Supplementary Note: Sequential edits to a nanobody against a bacterial CPCC domain

The target is a cysteine-rich CPCC domain-containing protein from Bacteria; the chain used here may be one domain of a longer protein. The binder is a nanobody of 121 residues. Both chains are numbered sequentially as shown, not by an antibody scheme.

Target sequence: MQQAICPCCRFPTLEKRGNDDICKVCKWQDDGQDDPHADEVWGGPNFDYSLTEARKNFKTYRIMFRESDREN

Starting nanobody sequence: QVQLVESGGGSVQAGGSLRLSCAASGVTLSNYNIGWFRQAPGKQREFVAAIRSTDGNTYYADSVKGRFTITRDNAKNTMYLQMDSLKPEDTAVYYCNAVRVLKSGPLYNYWGQGTQVTVSS

Structure prediction before any mutation:
């Protein structure tokens, strides 16, 4: 069974692209966004995040979310 | 144990209205990013609407903006989806979803069982 690559963290964590499943690594809820649309804010299950911001957060925090969107 | 239970689905003529409910137990919904998703036969699941827990802001898919309204009643621990001006393309199973992310990384992700909405022309 072949898994799809999460566009945020680039690990093979999704059953398929564009099905709103949550990546277990970076927590991106995959609405199908990818390049070349990474800089866009789609306003779906990832709220006001672009994929570019999610990727940057993953590099820094190992999760797509800003600190303000995570609870203790 | 955590349970999300959808209700309010059914059949309606195009142009009509329905109100879906998602009653939660075992969690306090105001602590969760909450939302509605739908899946029509032969299609992938798609986003409909959500409320972000940290600021209460609402988000809608372009296909439902102006027709659907998501709300939450914290006293009843229930969220709602008011669906107006229904179209046949809104026919789908509707699911509620609750997601909570902690600073340390654990994810709580809960889905309801789904409720069928059928819109006939």
């Amino acid at each position: 069974m072949q898994q799809a690559i999460c566009p945020c963290c680039r690990f093979p964590t999704l059953e398929k692209r564009g099905n709103d499943d949550i990546c277990k690594v970076c927590k991106w809820q995959d609405d199908g966004q990818d390049d070349p649309h990474a800089d866009e804010v789609w306003g779906g299950p990832n709220f006001d995040y672009s994929l570019t911001e999610a990727r940057k957060n993953f590099k820094t925090y190992r999760i797509m979310f800003r600190e303000s969107d995570r609870e203790n | 144990q955590v349970q999300l239970v959808e209700s309010g689905g059914g059949s309606v003529q195009a142009g009509g209205s329905l109100r879906l409910s998602c009653a939660a137990s075992g969690v306090t919904l105001s602590n969760y990013n909450i939302g509605w998703f739908r899946q029509a036969p032969g299609k992938q699941r798609e986003f409909v609407a959500a409320i972000r827990s940290t600021d209460g802001n609402t988000y809608y898919a372009d296909s439902v903006k102006g027709r659907f309204t998501i709300t939450r009643d914290n006293a009843k621990n229930t969220m709602y989806l008011q669906m107006d001006s229904l179209k046949p393309e809104d026919t789908a199973v509707y699911y509620c979803n609750a997601v909570r992310v902690l600073k340390s990384g654990p994810l709580y992700n809960y889905w309801g069982q789904g409720t069928q909405v059928t819109v006939s022309s």

The site on the target combines a strand region (Asp20 to Ile22, Lys27 and Gln29), the loop from Lys16 to Asn19, the loop from Gly43 to Tyr49, and the tail from Tyr61 to Asn72. It is rich in charge, with acidic Asp20, Asp21, Asp48, Asp69 and Glu71 lying among basic Lys16, Arg17, Arg66 and Arg70. Ile22, Pro45, Phe47 and Phe65 supply nonpolar surface.

In the starting model, the binder's framework residues Phe37, Gln44, Arg45 and Phe47 cover the strand and the Lys16 to Asn19 loop. CDR1 and CDR2 meet target Phe47, Asp48 and Asp69, while CDR3 runs along Ile22, Phe65 and Glu71. All structures and outcomes here are computed, not measured, so real binding may differ from what is described. Each candidate is compared with the incumbent, the best design up to that point.

1. The first candidate combines Tyr59Leu in CDR2 with Arg100Asn/Val101Gly/Leu107Lys in CDR3. Computed binding goes down sharply, and the starting design remains the incumbent. There, binder Tyr59 lies against target Gly43, Phe47 and Asp48, Arg100 forms a salt bridge with Glu71, Val101 touches Phe65 and pairs backbone to backbone with Glu71, and Leu107 covers Ile22 and Lys27. The candidate's modelled placement is too uncertain to show what replaces these contacts. The edits come together, so none can be singled out.

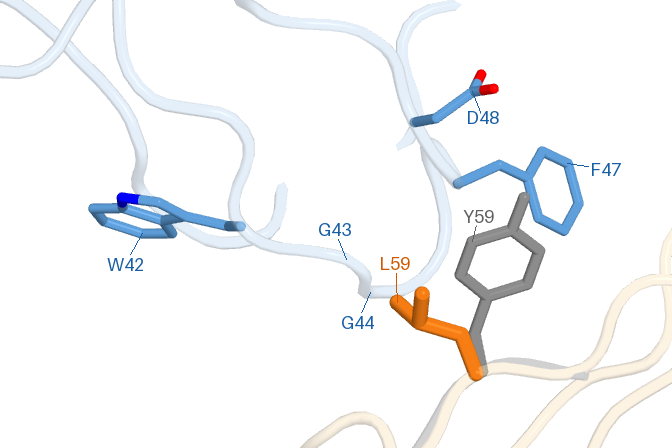
Tyr59Leu, with the old side chain in gray, the new one in orange and target residues Trp42, Gly43, Gly44, Phe47 and Asp48 in blue; the variant is laid onto the earlier design's pose. Here and below, any dashes link polar atoms that lie close in one sampled model; the text goes by what most predictions agree on, which may be fewer bonds.

2. The next candidate carries Asn33Arg in CDR1. The edit is predicted to impair binding, and the incumbent stays. Binder Asn33 rests against target Phe47. Arg33 keeps that contact and adds hydrogen bonds to Gln29 and to the backbone of Pro45, yet the backbone pairing between binder Val101 and target Glu71 disappears. More contacts at the edited residue do not mean a better prediction here; perhaps a full charge is costly beside an aromatic ring.

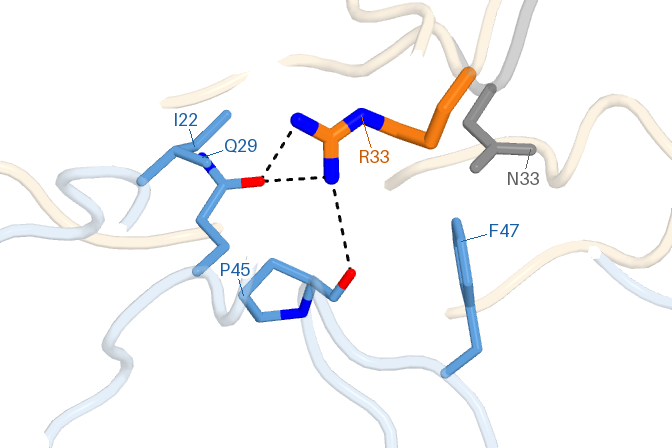
Asn33Arg, with target residues Ile22, Gln29, Pro45 and Phe47.

3. This candidate carries Tyr59Phe in CDR2. It is predicted to be harmless, with computed binding about the same, and the incumbent keeps Tyr59. Both side chains lie against target Gly43, Phe47 and Asp48. The two differ only by a hydroxyl group, which therefore seems to contribute little; the aromatic ring is common to both.

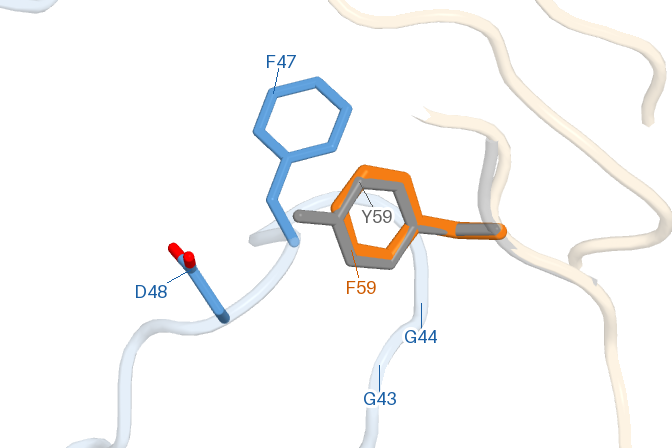
Tyr59Phe, with target residues Gly43, Gly44, Phe47 and Asp48.

4. Asn33Glu, in CDR1, is the edit in this candidate. Computed binding goes down by a large margin, so Asn33 stays in the incumbent. The neutral asparagine sits against target Phe47, but the model gives no dependable position for the glutamate, and its contacts cannot be read. A negative charge next to this nonpolar ring is a plausible reason for the loss.

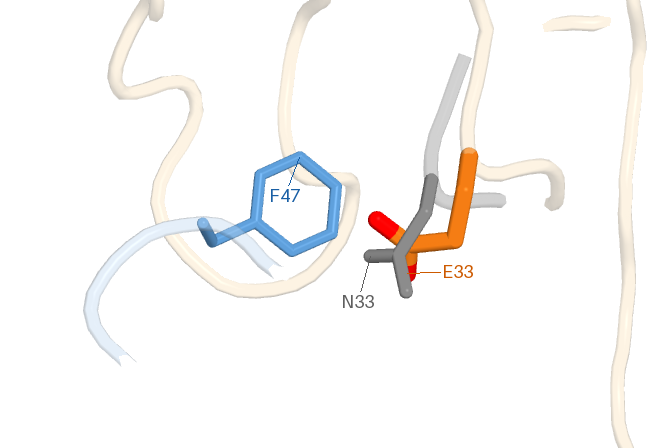
Asn33Glu, with target residue Phe47.

5. Here the candidate carries Leu102Phe in CDR3. The edit is predicted to improve binding, and the candidate becomes the incumbent. Leucine and phenylalanine both lie against target Glu71, so the type of contact is unchanged. Two neighbouring contacts even drop out, between binder Thr54 and target Asp69 and between binder Lys103 and target Asn72. The larger aromatic side chain may simply cover more of the surface around Glu71.

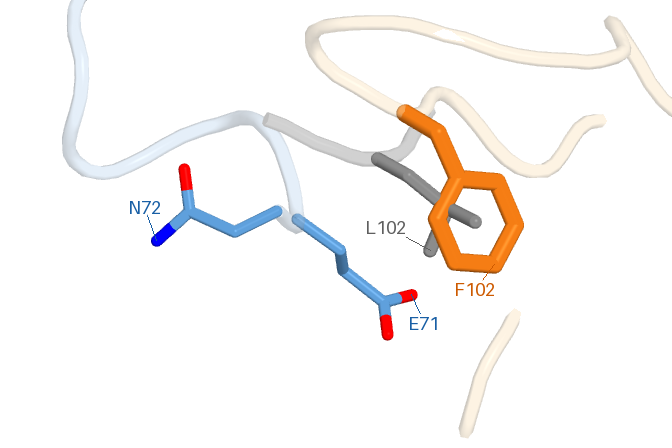
Leu102Phe, with target residues Glu71 and Asn72.

6. The candidate built on that design carries Asn33Asp in CDR1. Computed binding goes down, and the incumbent is unchanged. Asp33 still touches target Phe47, as Asn33 does. Elsewhere, binder Thr54 loses its hydrogen bond to Asp69, Gln44 leaves Lys16, and Val101 gives up its backbone pairing with Glu71 while moving against Lys27. Asparagine and aspartate are close in size, so the added negative charge is the likelier problem.

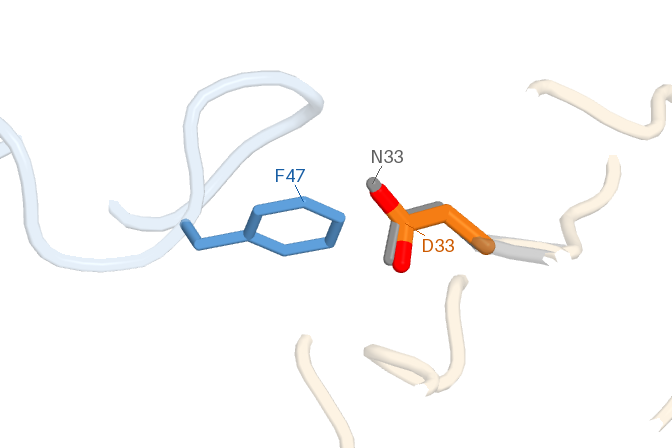
Asn33Asp, with target residue Phe47.

7. Thr54Ser, in CDR2, defines the next candidate. It is predicted to be helpful and replaces the incumbent. Thr54 hydrogen-bonds to target Asp69; Ser54 keeps that bond and also lies directly against the same residue. Serine retains the hydroxyl while shedding a methyl group, which may let it settle closer to the aspartate.

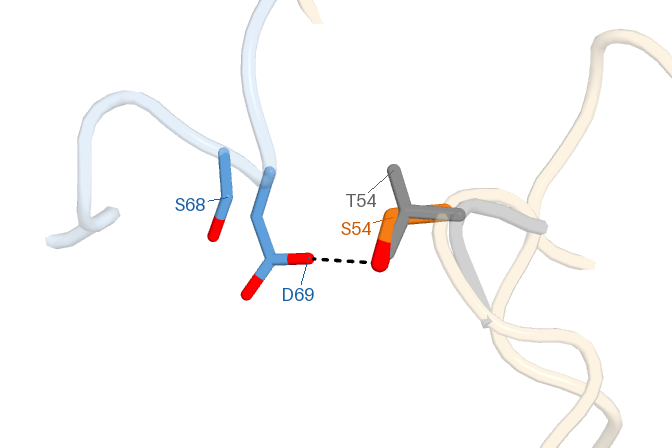
Thr54Ser, with target residues Ser68 and Asp69.

8. This candidate carries Val99Met in CDR3. Binding is predicted to be much weaker, and Val99 is kept. Valine sits snugly against target Ile22, whereas methionine makes only loose contact with Ile22 and Phe65. The framework contacts also shift: binder Phe37 leaves Pro45, the Gln44 side chain loses its hydrogen bond to the backbone of Arg17, and the Arg45 backbone loses its bond to Asn19. The longer side chain probably fits poorly in the space valine fills.

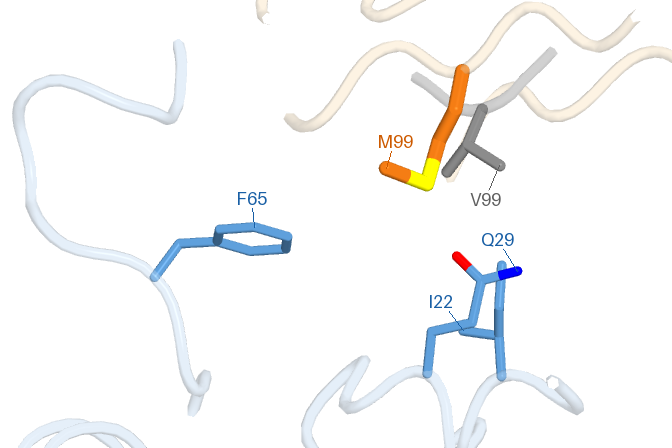
Val99Met, with target residues Ile22, Gln29 and Phe65.

9. The edit in this candidate is Ser54Asp, in CDR2. It is predicted to be very harmful, and the incumbent keeps Ser54. In place of serine's hydrogen bond to target Asp69, the candidate sets one negative charge near another. Binder Tyr59 also loses contact with Asp48, and Val101 loses its backbone pairing with Glu71. Repulsion between the two acidic side chains is the simplest explanation.

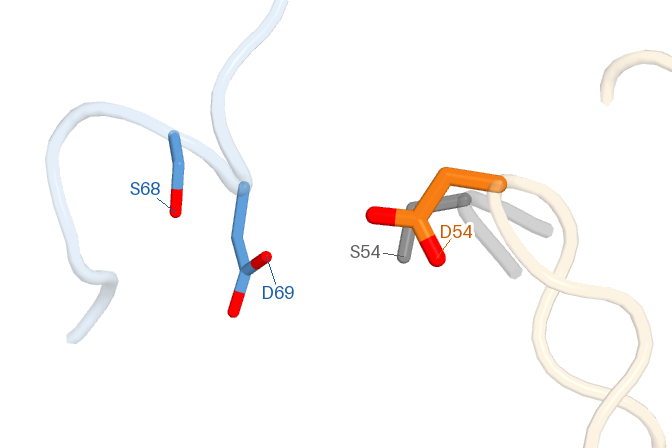
Ser54Asp, with target residues Ser68 and Asp69.

10. Asn33Lys returns to CDR1. Computed binding goes down, and the edit is not carried forward. Lys33 stays against target Phe47 and gains hydrogen bonds to Gln29 and to the backbone of Pro45, while binder Ser54 loses its close contact with Asp69. As with arginine at this position, the new bonds bring no predicted benefit, which again suggests that a charge is poorly placed here.

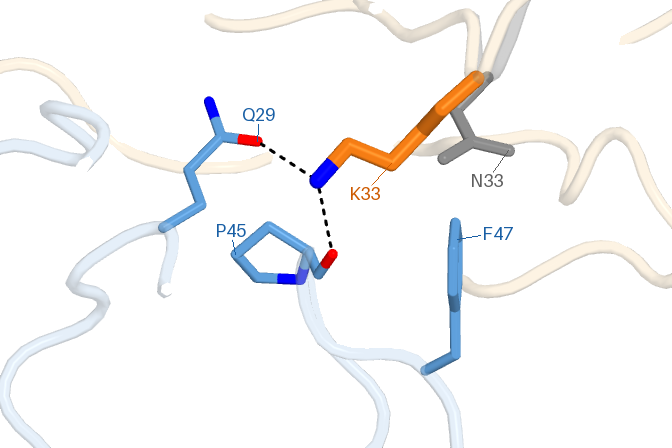
Asn33Lys, with target residues Gln29, Pro45 and Phe47.

11. The candidate carries Phe102Leu in CDR3, restoring the residue of the starting design. Computed binding falls sharply, and Phe102 remains in the incumbent. Phenylalanine lies firmly against target Glu71, while leucine touches Glu71 and Asn72 only lightly. Contacts from binder Tyr59 to Asp48 and from Arg100 to Glu71 also thin out. The smaller side chain, which has no ring, probably covers less of this surface.

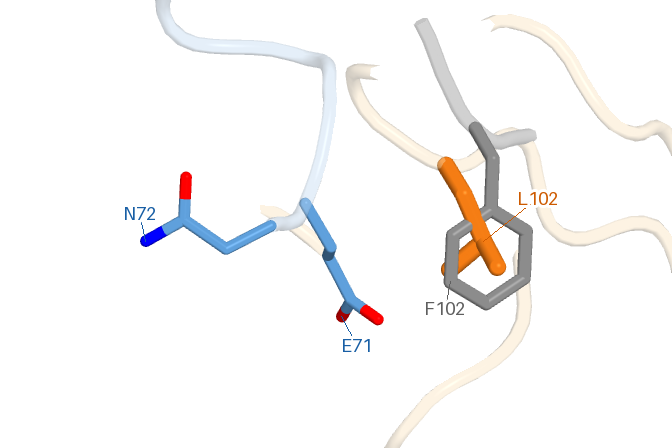
Phe102Leu, with target residues Glu71 and Asn72.

12. In this candidate the edit is Arg52Leu, in CDR2. The change is predicted to impair binding badly, and the incumbent stands. Arg52 touches target Phe47 and forms salt bridges with Asp48 and Asp69, though it also lies near the like charge of Arg66. Leu52 keeps only the contact with Phe47. Losing a positive charge that faces two acidic residues is the likely cost.

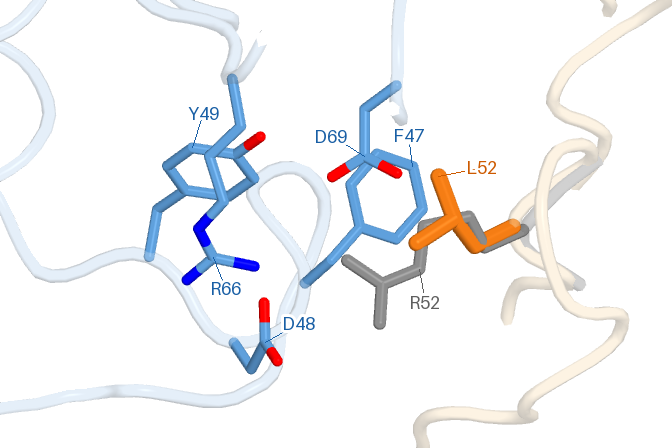
Arg52Leu, with target residues Phe47, Asp48, Tyr49, Arg66 and Asp69.

13. Arg52Val tests the same CDR2 position. Computed binding again goes down steeply, and Arg52 stays. The model does not place this candidate reliably, so valine's own contacts remain unknown. What valine cannot supply is a charge for the salt bridges to target Asp48 and Asp69, which may be reason enough.

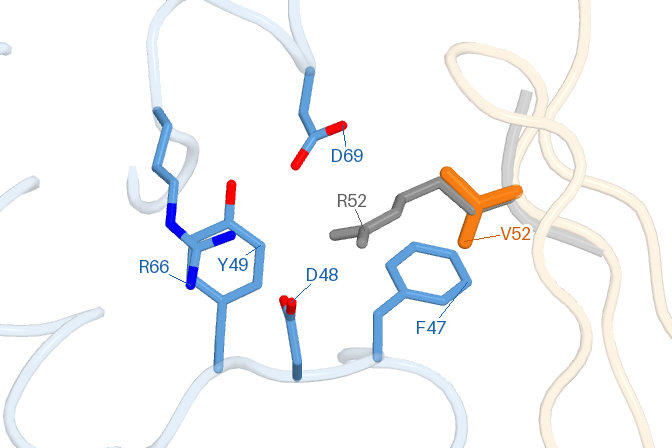
Arg52Val, laid onto the earlier design's pose, with target residues Phe47, Asp48, Tyr49, Arg66 and Asp69.

14. The candidate carries Val99Phe in CDR3. The edit is predicted to be strongly harmful, and the incumbent keeps Val99. Valine's contact is with target Ile22; where phenylalanine would go is not settled by the model. Its greater bulk may be more than this part of the interface can accept.

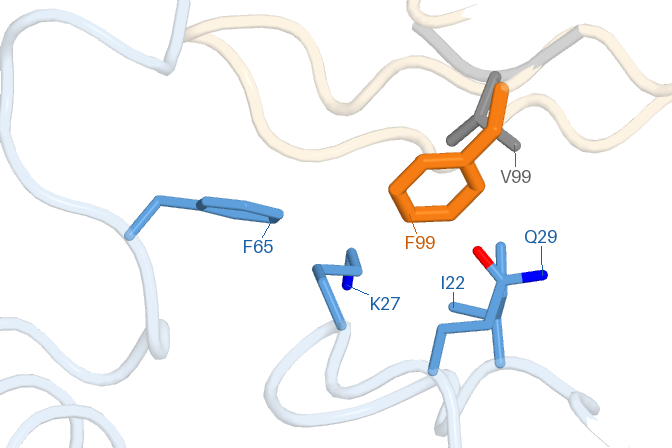
Val99Phe, laid onto the earlier design's pose, with target residues Ile22, Lys27, Gln29 and Phe65.

15. This candidate joins Asn57Arg in CDR2 to Phe102Leu/Lys103Ser/Asn109Arg in CDR3. Computed binding drops by a wide margin, and none of the edits is kept. In the incumbent, Asn57 has no lasting target contact, Phe102 lies against Glu71, and Asn109 touches Ile22. Lys103 sits near the like charge of target Arg70 and pairs backbone to backbone with Glu71. The new contacts are not reliably modelled. Phe102Leu is strongly unfavourable alone, but the shares of the other edits cannot be separated.

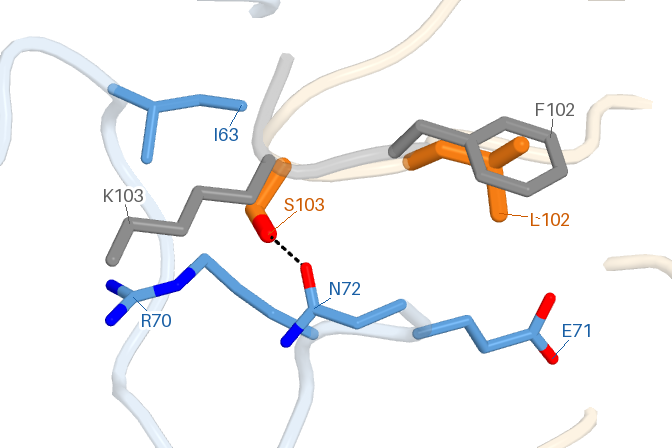
Lys103Ser and Phe102Leu, with target residues Ile63, Arg70, Glu71 and Asn72.

16. Asn31Lys in CDR1, Arg52Lys/Thr58Ile in CDR2 and Lys103Gln in CDR3 make up the next candidate. Together they are predicted to improve binding, and the candidate becomes the incumbent. Lys52 preserves the salt bridges to target Asp48 and Asp69. Gln103 keeps the backbone pairing with Glu71 and adds side-chain hydrogen bonds to Arg70 and to the backbone of Tyr61. Residue 31 only grazes Glu71, and residue 58 has no lasting contact, before and after. Replacing a positive charge near Arg70 with a neutral polar group may help, but no single edit is isolated.

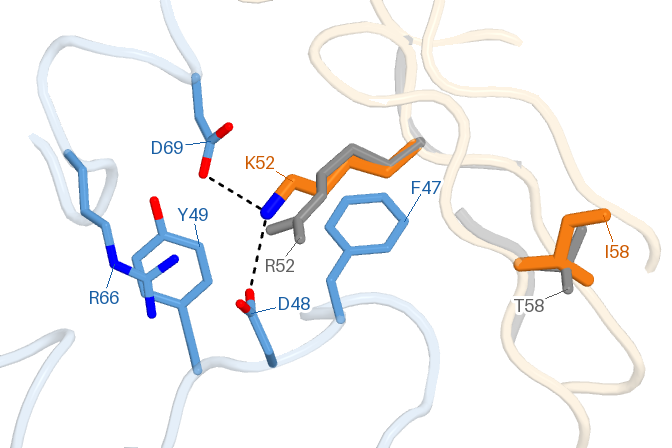
Arg52Lys and Thr58Ile, with target residues Phe47, Asp48, Tyr49, Arg66 and Asp69.

17. The candidate carries Arg100Leu/Phe102Leu/Gln103Lys/Asn109Arg, all in CDR3. It is predicted to be far weaker, and the incumbent is retained. Leu100 touches target Glu71 but cannot form arginine's salt bridge, and Lys103 loses glutamine's hydrogen bonds to Arg70 and the Tyr61 backbone. Leu102 and Arg109 keep their predecessors' contacts with Glu71 and Ile22. Some framework contacts to Arg17, Asn19 and Pro45 vanish too. The lost polar contacts may contribute, though the edits cannot be ranked.

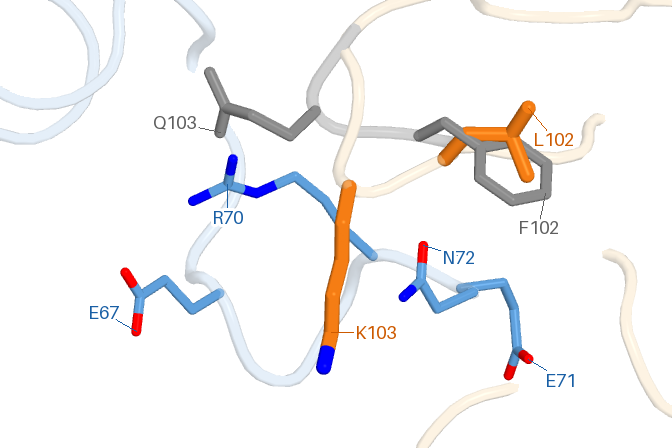
Gln103Lys and Phe102Leu, with the old binder laid onto the new pose and target residues Glu67, Arg70, Glu71 and Asn72.

18. Val99Arg, in CDR3, is the edit here. Computed binding goes down, and Val99 stays. Arg99 still touches target Ile22 and gains hydrogen bonds to Gln29 and to the backbones of Lys27 and Pro45, while binder Asn97 loses its bond to Gln29. These contacts alone do not explain the decline; the much larger, charged side chain may carry a cost they do not show.

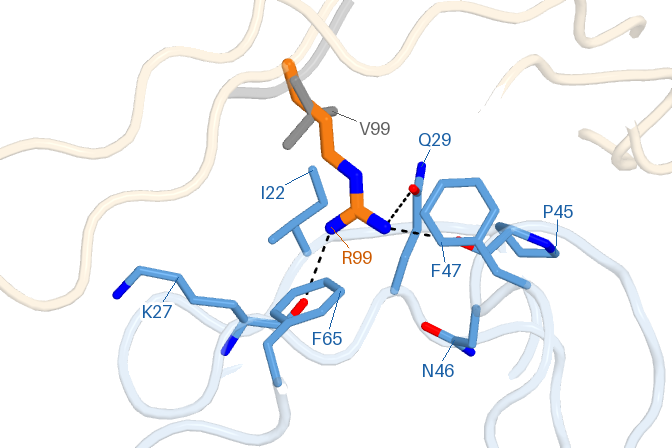
Val99Arg, with target residues Ile22, Lys27, Gln29, Pro45, Asn46, Phe47 and Phe65.

19. The candidate carries Arg100Tyr in CDR3. The edit is predicted to impair binding, and the incumbent keeps Arg100. Tyrosine still lies against target Glu71, but arginine's salt bridge to that residue is gone. Contact without the opposite charge appears to be a poorer match for the glutamate.

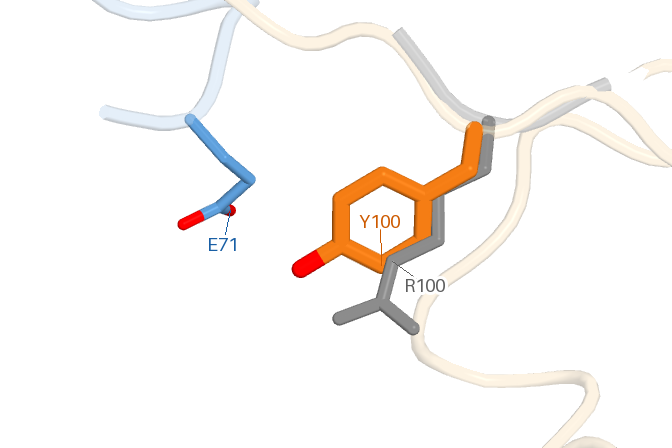
Arg100Tyr, with target residue Glu71.

The best design overall is therefore the candidate of paragraph 16. It carries Asn31Lys, Arg52Lys, Thr54Ser, Thr58Ile, Leu102Phe and Lys103Gln relative to the start, and its computed binding is far better than the starting design's.

Final nanobody sequence: QVQLVESGGGSVQAGGSLRLSCAASGVTLSKYNIGWFRQAPGKQREFVAAIKSSDGNIYYADSVKGRFTITRDNAKNTMYLQMDSLKPEDTAVYYCNAVRVFQSGPLYNYWGQGTQVTVSS

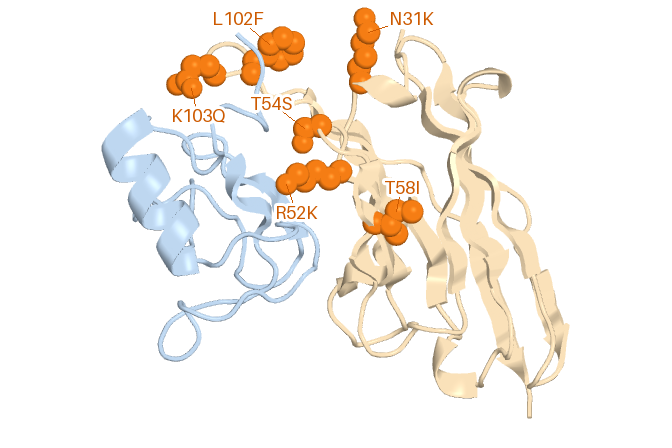
The whole final complex, with the target in pale blue, the binder in pale orange and the side chains that differ from the start as orange spheres.

What this target wants from a binder, as far as the predictions show, is charge matched to its acidic patches and side chains sized to its nonpolar ones. At position 52 they favor a positive side chain facing target Asp48 and Asp69: leucine and valine both fare far worse than arginine, while lysine appears only within a favorable group. At position 54 they favor a small hydroxyl side chain beside Asp69, with serine ahead of threonine and aspartate strongly disfavored.

Near Glu71, the predictions favor phenylalanine over leucine at position 102 and arginine over tyrosine at position 100. Glutamine at 103 suits the surroundings of Arg70 and the Tyr61 backbone, but its own benefit is not isolated. At position 99, beside Ile22, compact valine is preferred to methionine, phenylalanine and arginine. At position 59, near Phe47, tyrosine and phenylalanine are equivalent; leucine was tried only in a group that failed.

The clearest things to avoid are any of the four charged residues tried at position 33 against Phe47, an acidic residue at 54, and larger side chains at 99. Extra hydrogen bonds are no guarantee of gain: arginine or lysine at 33 and arginine at 99 all add them, yet computed binding goes down each time.